Designing a minibinder for a Jiangella DUF3168 protein

The site on this DUF3168 domain-containing protein from Jiangella posed a mixed chemical problem. A helix crowded with acidic side chains lay beside a pair of alanines and a proline-bearing loop, so a binder had to accommodate concentrated charge with little hydrophobic surface to bury. None of these binders was made or assayed; all structures and outcomes were computed.

Target sequence: MTSVQAAFADVIDAALDDSYVVQPYPWAPDGPETGKTYVSIYRTVVTPAPNRQGARLHDLSIAVLSSISDPARADEALSDALDDVLDVLDNDPQLRGLVWSEARRTVVANYPAYEITTQVATTNNPEGS

Starting binder, 74 residues: SSVEEREAFLAKLPPMAQEMAMFLVEKYGEEGLKALVEYIKKNGEEEDDPKKMNSIVAKGINKFRREYRRAARQ

The predicted pose of the binder on its target:
Amino acid sequence: MTSVQAAFADVIDAALDDSYVVQPYPWAPDGPETGKTYVSIYRTVVTPAPNRQGARLHDLSIAVLSSISDPARADEALSDALDDVLDVLDNDPQLRGLVWSEARRTVVANYPAYEITTQVATTNNPEGS
Amino acid sequence: SSVEEREAFLAKLPPMAQEMAMFLVEKYGEEGLKALVEYIKKNGEEEDDPKKMNSIVAKGINKFRREYRRAARQ
Repeated sequence: MTSVQAAFADVIDAALDDSYVVQPYPWAPDGPETGKTYVSIYRTVVTPAPNRQGARLHDLSIAVLSSISDPARADEALSDALDDVLDVLDNDPQLRGLVWSEARRTVVANYPAYEITTQVATTNNPEGS
Repeated sequence: SSVEEREAFLAKLPPMAQEMAMFLVEKYGEEGLKALVEYIKKNGEEEDDPKKMNSIVAKGINKFRREYRRAARQ
């Protein structure tokens, strides 16, 4: 059974070229490979959906992290990487239910990054309990 | 015409790939259509696995959008 974040990670990975490493869990403390861009998608909050009986809202964080060591090229590469990921989120019909609300510049494990806040609804089957 | 031929080419793609291609064509018109068809012919000729074809189409669209963004910065 594939988690919500793992299913979305597969779709995102399929749309990005081989310079991206897409993973359905938070970034690990060991540093990224030089020349790769890491895209981590993971669940942060689950709440009851207020307008859909039997549904849950999942807040997913998508961290886009650059490992390029040249400071000037790292910033340019990170900006391009964010735009690539946001274009996938905005335009891939397989991701239509995954809605992003902001992308904020930050630092993840001492690397420059963007953190994208997203939300998706899923339906719970009440007969399952 | 070449537009009609390209549209016929896209109609043979798997359903999800067709949907992705339609969004691209709606936004970028003939420029997007031509670029995507050329990408698929170069990278996906003879591919019969729908999942792999969906990935090829998604990558082609992402590549076109990246290039379009870079050109618009001039």

At the start, binder helix 2 lay against the target loop around Pro93, while helix 4 ran from target Ala14 and Ala15 to the aspartates of the acidic helix. Each step made swaps in the current lead, the best binder so far.

Step 1. E19Y+K59R+R65E ranked far lower than the starting design. Binder Glu19 had paired with target Arg96, Lys59 had rested on target Ala14 through Leu16, and Arg65 had lain against target Asp87 and Asn91. The variant could not be placed reliably, and this step alone could not apportion the blame.

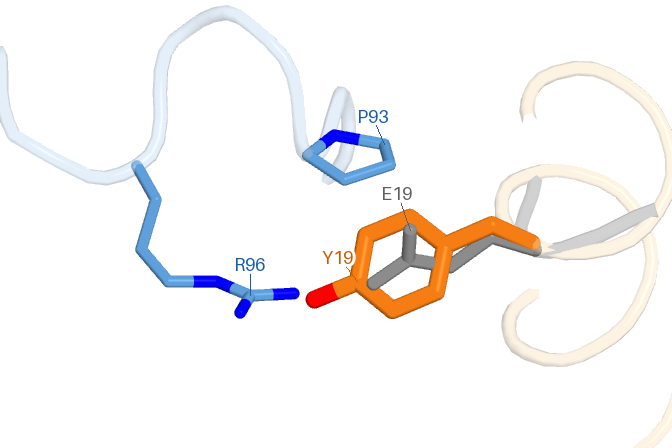
E19Y overlaid on the earlier pose, with the old side chain gray, the new one orange, and target Pro93 and Arg96 blue. Dashes in these pictures mark polar contacts in a single prediction; the discussion ignores those that don't recur across predictions.

Step 2. E19G was far inferior by the score. Glycine removed the helix 2 side chain that had touched target Pro93 and formed a salt bridge with Arg96, and no dependable binding mode remained. Its backbone flexibility may also have weakened the helix.

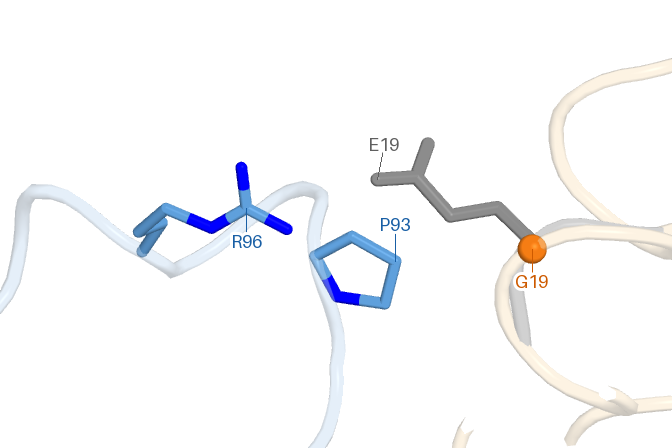
E19G superimposed on the earlier pose, beside target Pro93 and Arg96.

Step 3. R66V was predicted to destabilize the complex severely. Arg66, on binder helix 4, had bridged target Asp17 and Asp84, linking separate stretches of the site. Valine has neither the charge nor the reach for that, which probably explained why the binder's placement became uncertain.

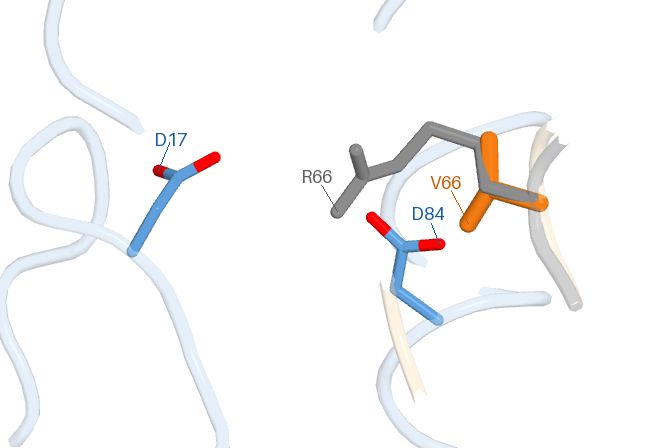
R66V laid over the earlier pose, with target Asp17 and Asp84.

Step 4. I61A ranked higher and became the current lead. Neither isoleucine nor alanine at this helix 4 position touched the target consistently, so the contacts did not explain the gain. Alanine's preference for helices, or altered packing within the binder, might have contributed.

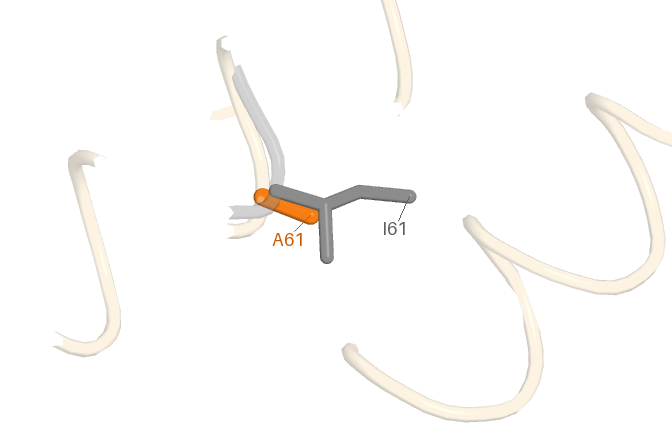
I61A, with no target residue near enough to be drawn.

Step 5. M16Q+K59R was much inferior to the new lead by the score. Binder Gln16 kept methionine's contact with target Pro93 but lost Gln94. Arg59 hydrogen-bonded to the backbone of target Ala14 and Leu16, while binder Ser55 lost its hydrogen bond and packing with Ala14. The new bonds may have come at serine's expense, though the swaps were not separated here.

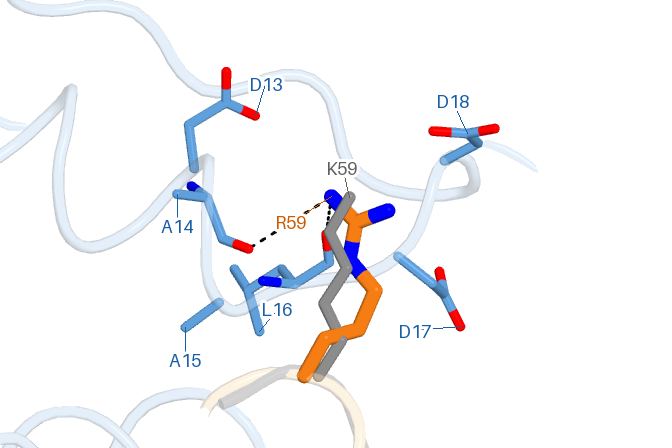
K59R beside the target stretch from Asp13 to Asp18.

Step 6. S55D ranked lower. Aspartate on helix 4 still touched target Ala14, but serine's hydrogen bond to that backbone disappeared, as did the contact of binder Lys59 with target Leu16. A new bond from binder Asn62 to the target Ala15 backbone apparently did not compensate. The likely defect was that a carboxylate cannot donate a hydrogen bond as a hydroxyl does.

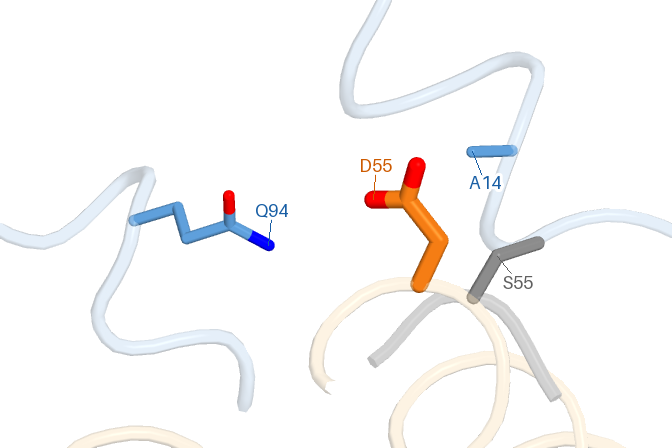
S55D with target Ala14 and Gln94.

Step 7. M20R+F23N+R66L was predicted to destabilize the complex greatly. In the current lead, binder Met20 covered target Pro93, Phe23 leaned on target Asn91, and Arg66 paired with target Asp80 and Asp84. The variant had no trustworthy placement. Losing Arg66 was a plausible cause, given step 3, but the other swaps could not be judged individually.

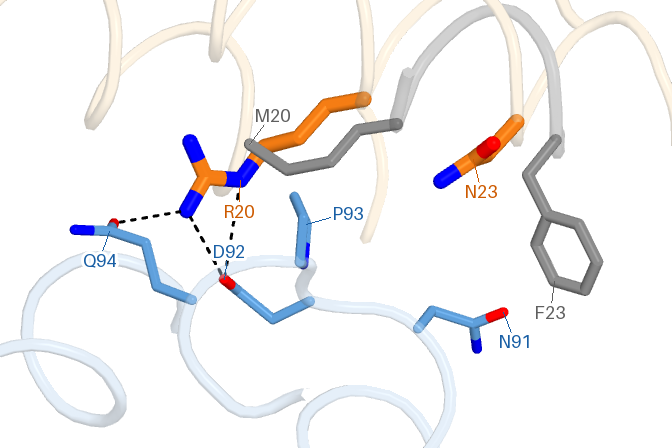
M20R+F23N near target Asn91, Asp92, Pro93 and Gln94.

Step 8. F23D+A58N+A72R ranked far lower. Binder Asp23 gave up the contact with target Asn91, and Arg72, like the alanine before it, found no lasting partner. Asn58 stayed against target Ala15 and added a hydrogen bond to Asp92, but neighboring binder Lys59 slipped off target Ala14, perhaps because of crowding.

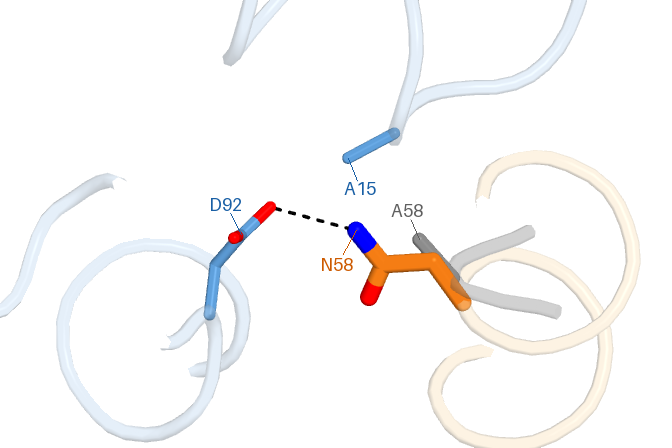
A58N with target Ala15 and Asp92.

Step 9. By the score, R65E alone was far inferior. It replaced the helix 4 arginine beside target Asp87 and Asn91 with an acid, and the modelled complex became ill-defined. Repulsion from the acidic helix was the natural reading, and this swap may have sufficed to cause the drop in step 1.

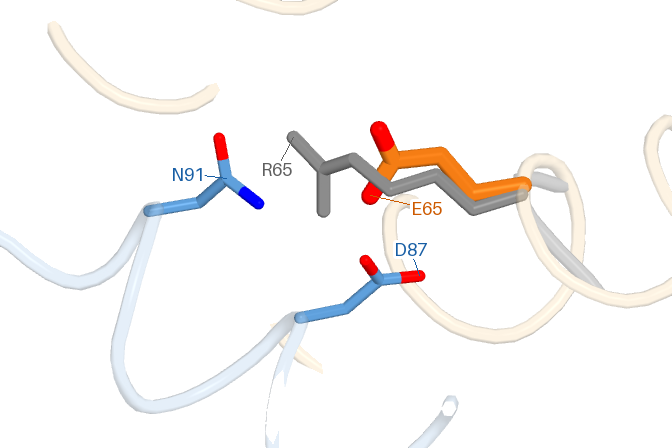
R65E overlaid on the earlier pose, near target Asp87 and Asn91.

Step 10. E19K+F23N was superior by the score and joined I61A in the current lead. Binder Lys19 only grazed target Pro93 and lost the salt bridge to Arg96, showing that this pair was dispensable here. Asn23 replaced phenylalanine's packing against target Asn91 with a hydrogen bond to its backbone. That bond plausibly outweighed the loss, although neither swap was tried alone.

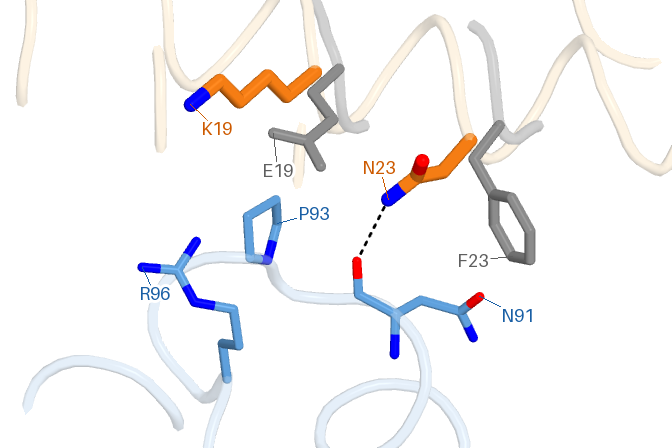
E19K+F23N with target Asn91, Pro93 and Arg96.

Step 11. M16E ranked about level with the current lead and was not kept. On helix 2, Glu16 retained target Pro93 but lost Gln94. Meanwhile binder Met20 reached target Asp92, and binder Asn62 gained packing and a backbone hydrogen bond at target Asp84. These changes may have roughly cancelled.

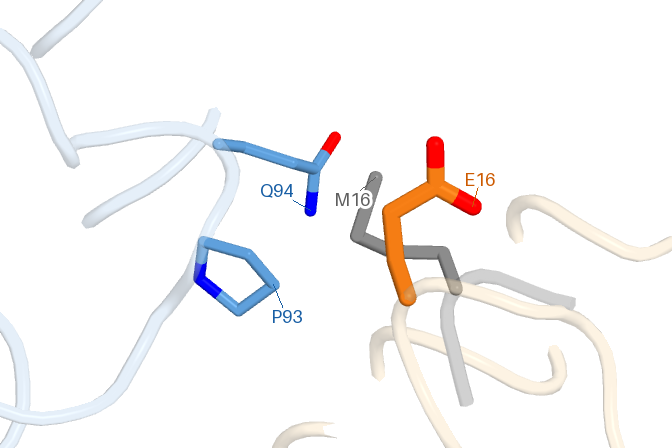
M16E beside target Pro93 and Gln94.

Step 12. K59R by itself was predicted to destabilize the complex sharply. Binder Lys59 had lain across target Ala14, Ala15 and Leu16, and with arginine no convincing arrangement emerged. Since the charge was unchanged, shape probably mattered: the broad guanidinium group may have fitted poorly where slender lysine sat, consistent with steps 1 and 5.

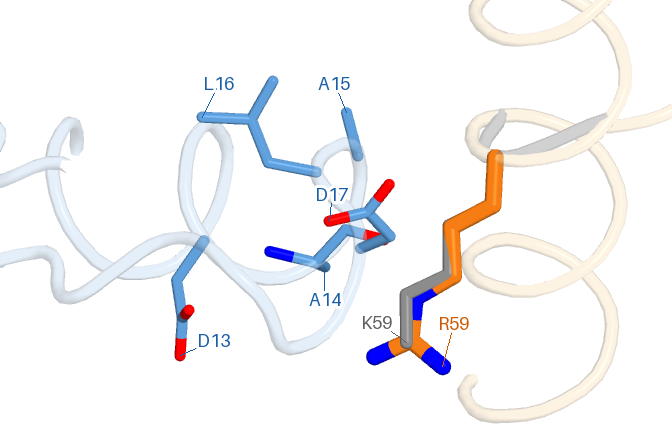
K59R superimposed on the earlier pose, along target Asp13 to Asp17.

Step 13. A58N alone ranked much lower. The asparagine on helix 4 again hydrogen-bonded to target Asp92, but alanine's contact with Ala15 was gone. Binder Ser55 and Lys59 both lost their packing against target Ala14, and Lys59 also left Leu16. The larger side chain seemed to buy its hydrogen bond by prying apart a close-fitting patch.

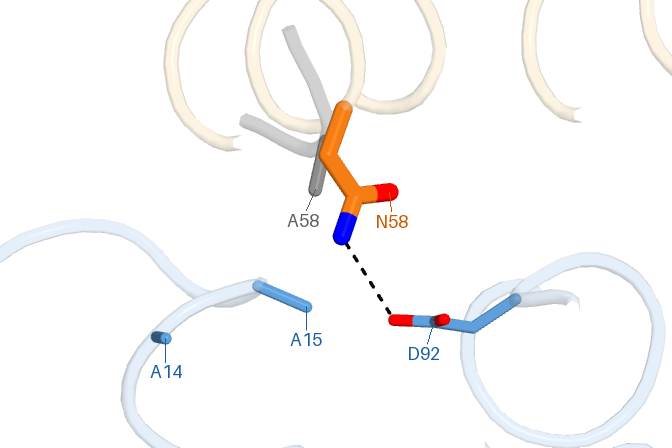
A58N among target Ala14, Ala15 and Asp92.

Step 14. R69S+R73F proved far inferior by the score. Near the end of helix 4, Arg69 had formed salt bridges with target Asp83, Asp84 and Asp87, and Arg73 with target Glu76 and Asp80. Neither replacement could offset those charges, presumably why the binder found no well-defined position. The cost of each swap remained unknown.

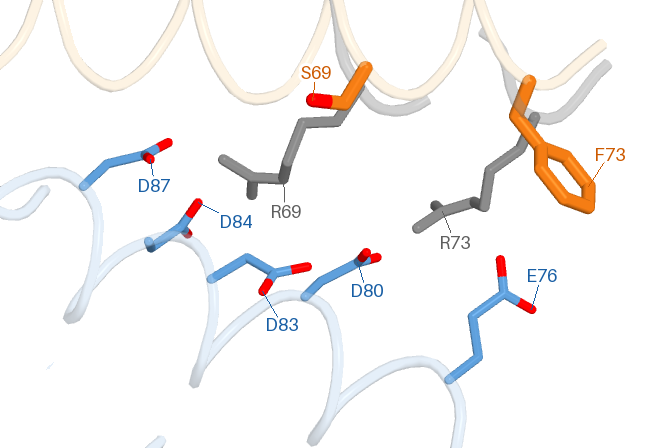
R69S+R73F laid over the earlier pose, with target Glu76, Asp80, Asp83, Asp84 and Asp87.

Step 15. S55Y ranked far lower. Tyrosine touched target Ala14 without serine's backbone hydrogen bond. Binder Ala58 left target Ala15, Lys59 traded target Leu16 for a salt bridge with Asp18, and Arg66 lost its bridge to target Asp84. The ring probably held its hydroxyl too far out and displaced helix 4, which would account for a larger penalty than aspartate incurred.

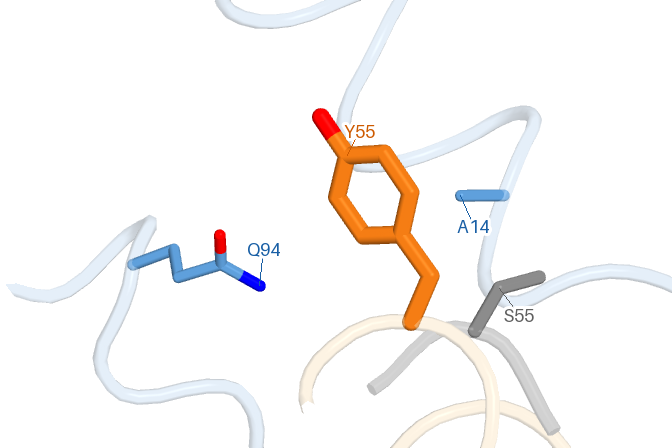
S55Y near target Ala14 and Gln94.

Step 16. M16E+K19E+K42E was predicted to stabilize the complex and became the current lead. Binder Glu16 kept contact with both target Pro93 and Gln94, and the restored Glu19 regained its packing on Pro93 and salt bridge with Arg96. Position 42, on helix 3, had no persistent target contact before or after. Binder Met20 and Asn62 gained the same contacts as in step 11. Since M16E alone had been neutral, the recovered salt bridge was an attractive explanation, but a contribution from K42E or the combination could not be excluded.

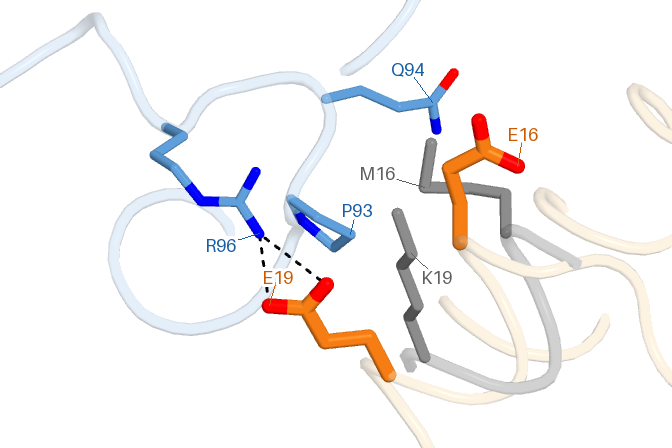
M16E+K19E with target Pro93, Gln94 and Arg96.

That design was the best overall and ranked far higher than the start, with a confidently modelled interface. It carried M16E+F23N+K42E+I61A, position 19 having returned to glutamate.

Final binder: SSVEEREAFLAKLPPEAQEMAMNLVEKYGEEGLKALVEYIKENGEEEDDPKKMNSIVAKGANKFRREYRRAARQ

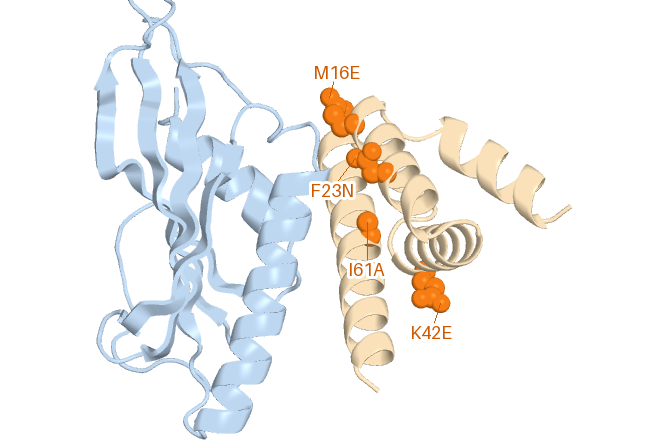
The whole final complex, with the target pale blue, the binder pale orange, and side chains that differ from the start as orange spheres.

For this target, the predictions favored a row of arginines on helix 4 facing the acidic helix. Binder Arg65 and Arg66 were each supported by single swaps, and Arg69 and Arg73 as a pair; Arg70 bridged to target Asp80 but was never varied. Acidic or uncharged replacements in this row were the ones to avoid.

Against target Ala14 through Leu16, they favored a close fit: a small hydrogen-bond donor at binder position 55, alanine at 58 and lysine at 59. Larger residues ranked lower there even when they brought new polar contacts.

Helix 2 allowed more variety, though glycine at 19 fared badly. The preferred combination set binder Glu16 and Met20 against target Pro93, Glu19 opposite target Arg96, and Asn23 on the backbone of target Asn91. Away from direct contact, the predictions favored alanine over isoleucine at binder position 61.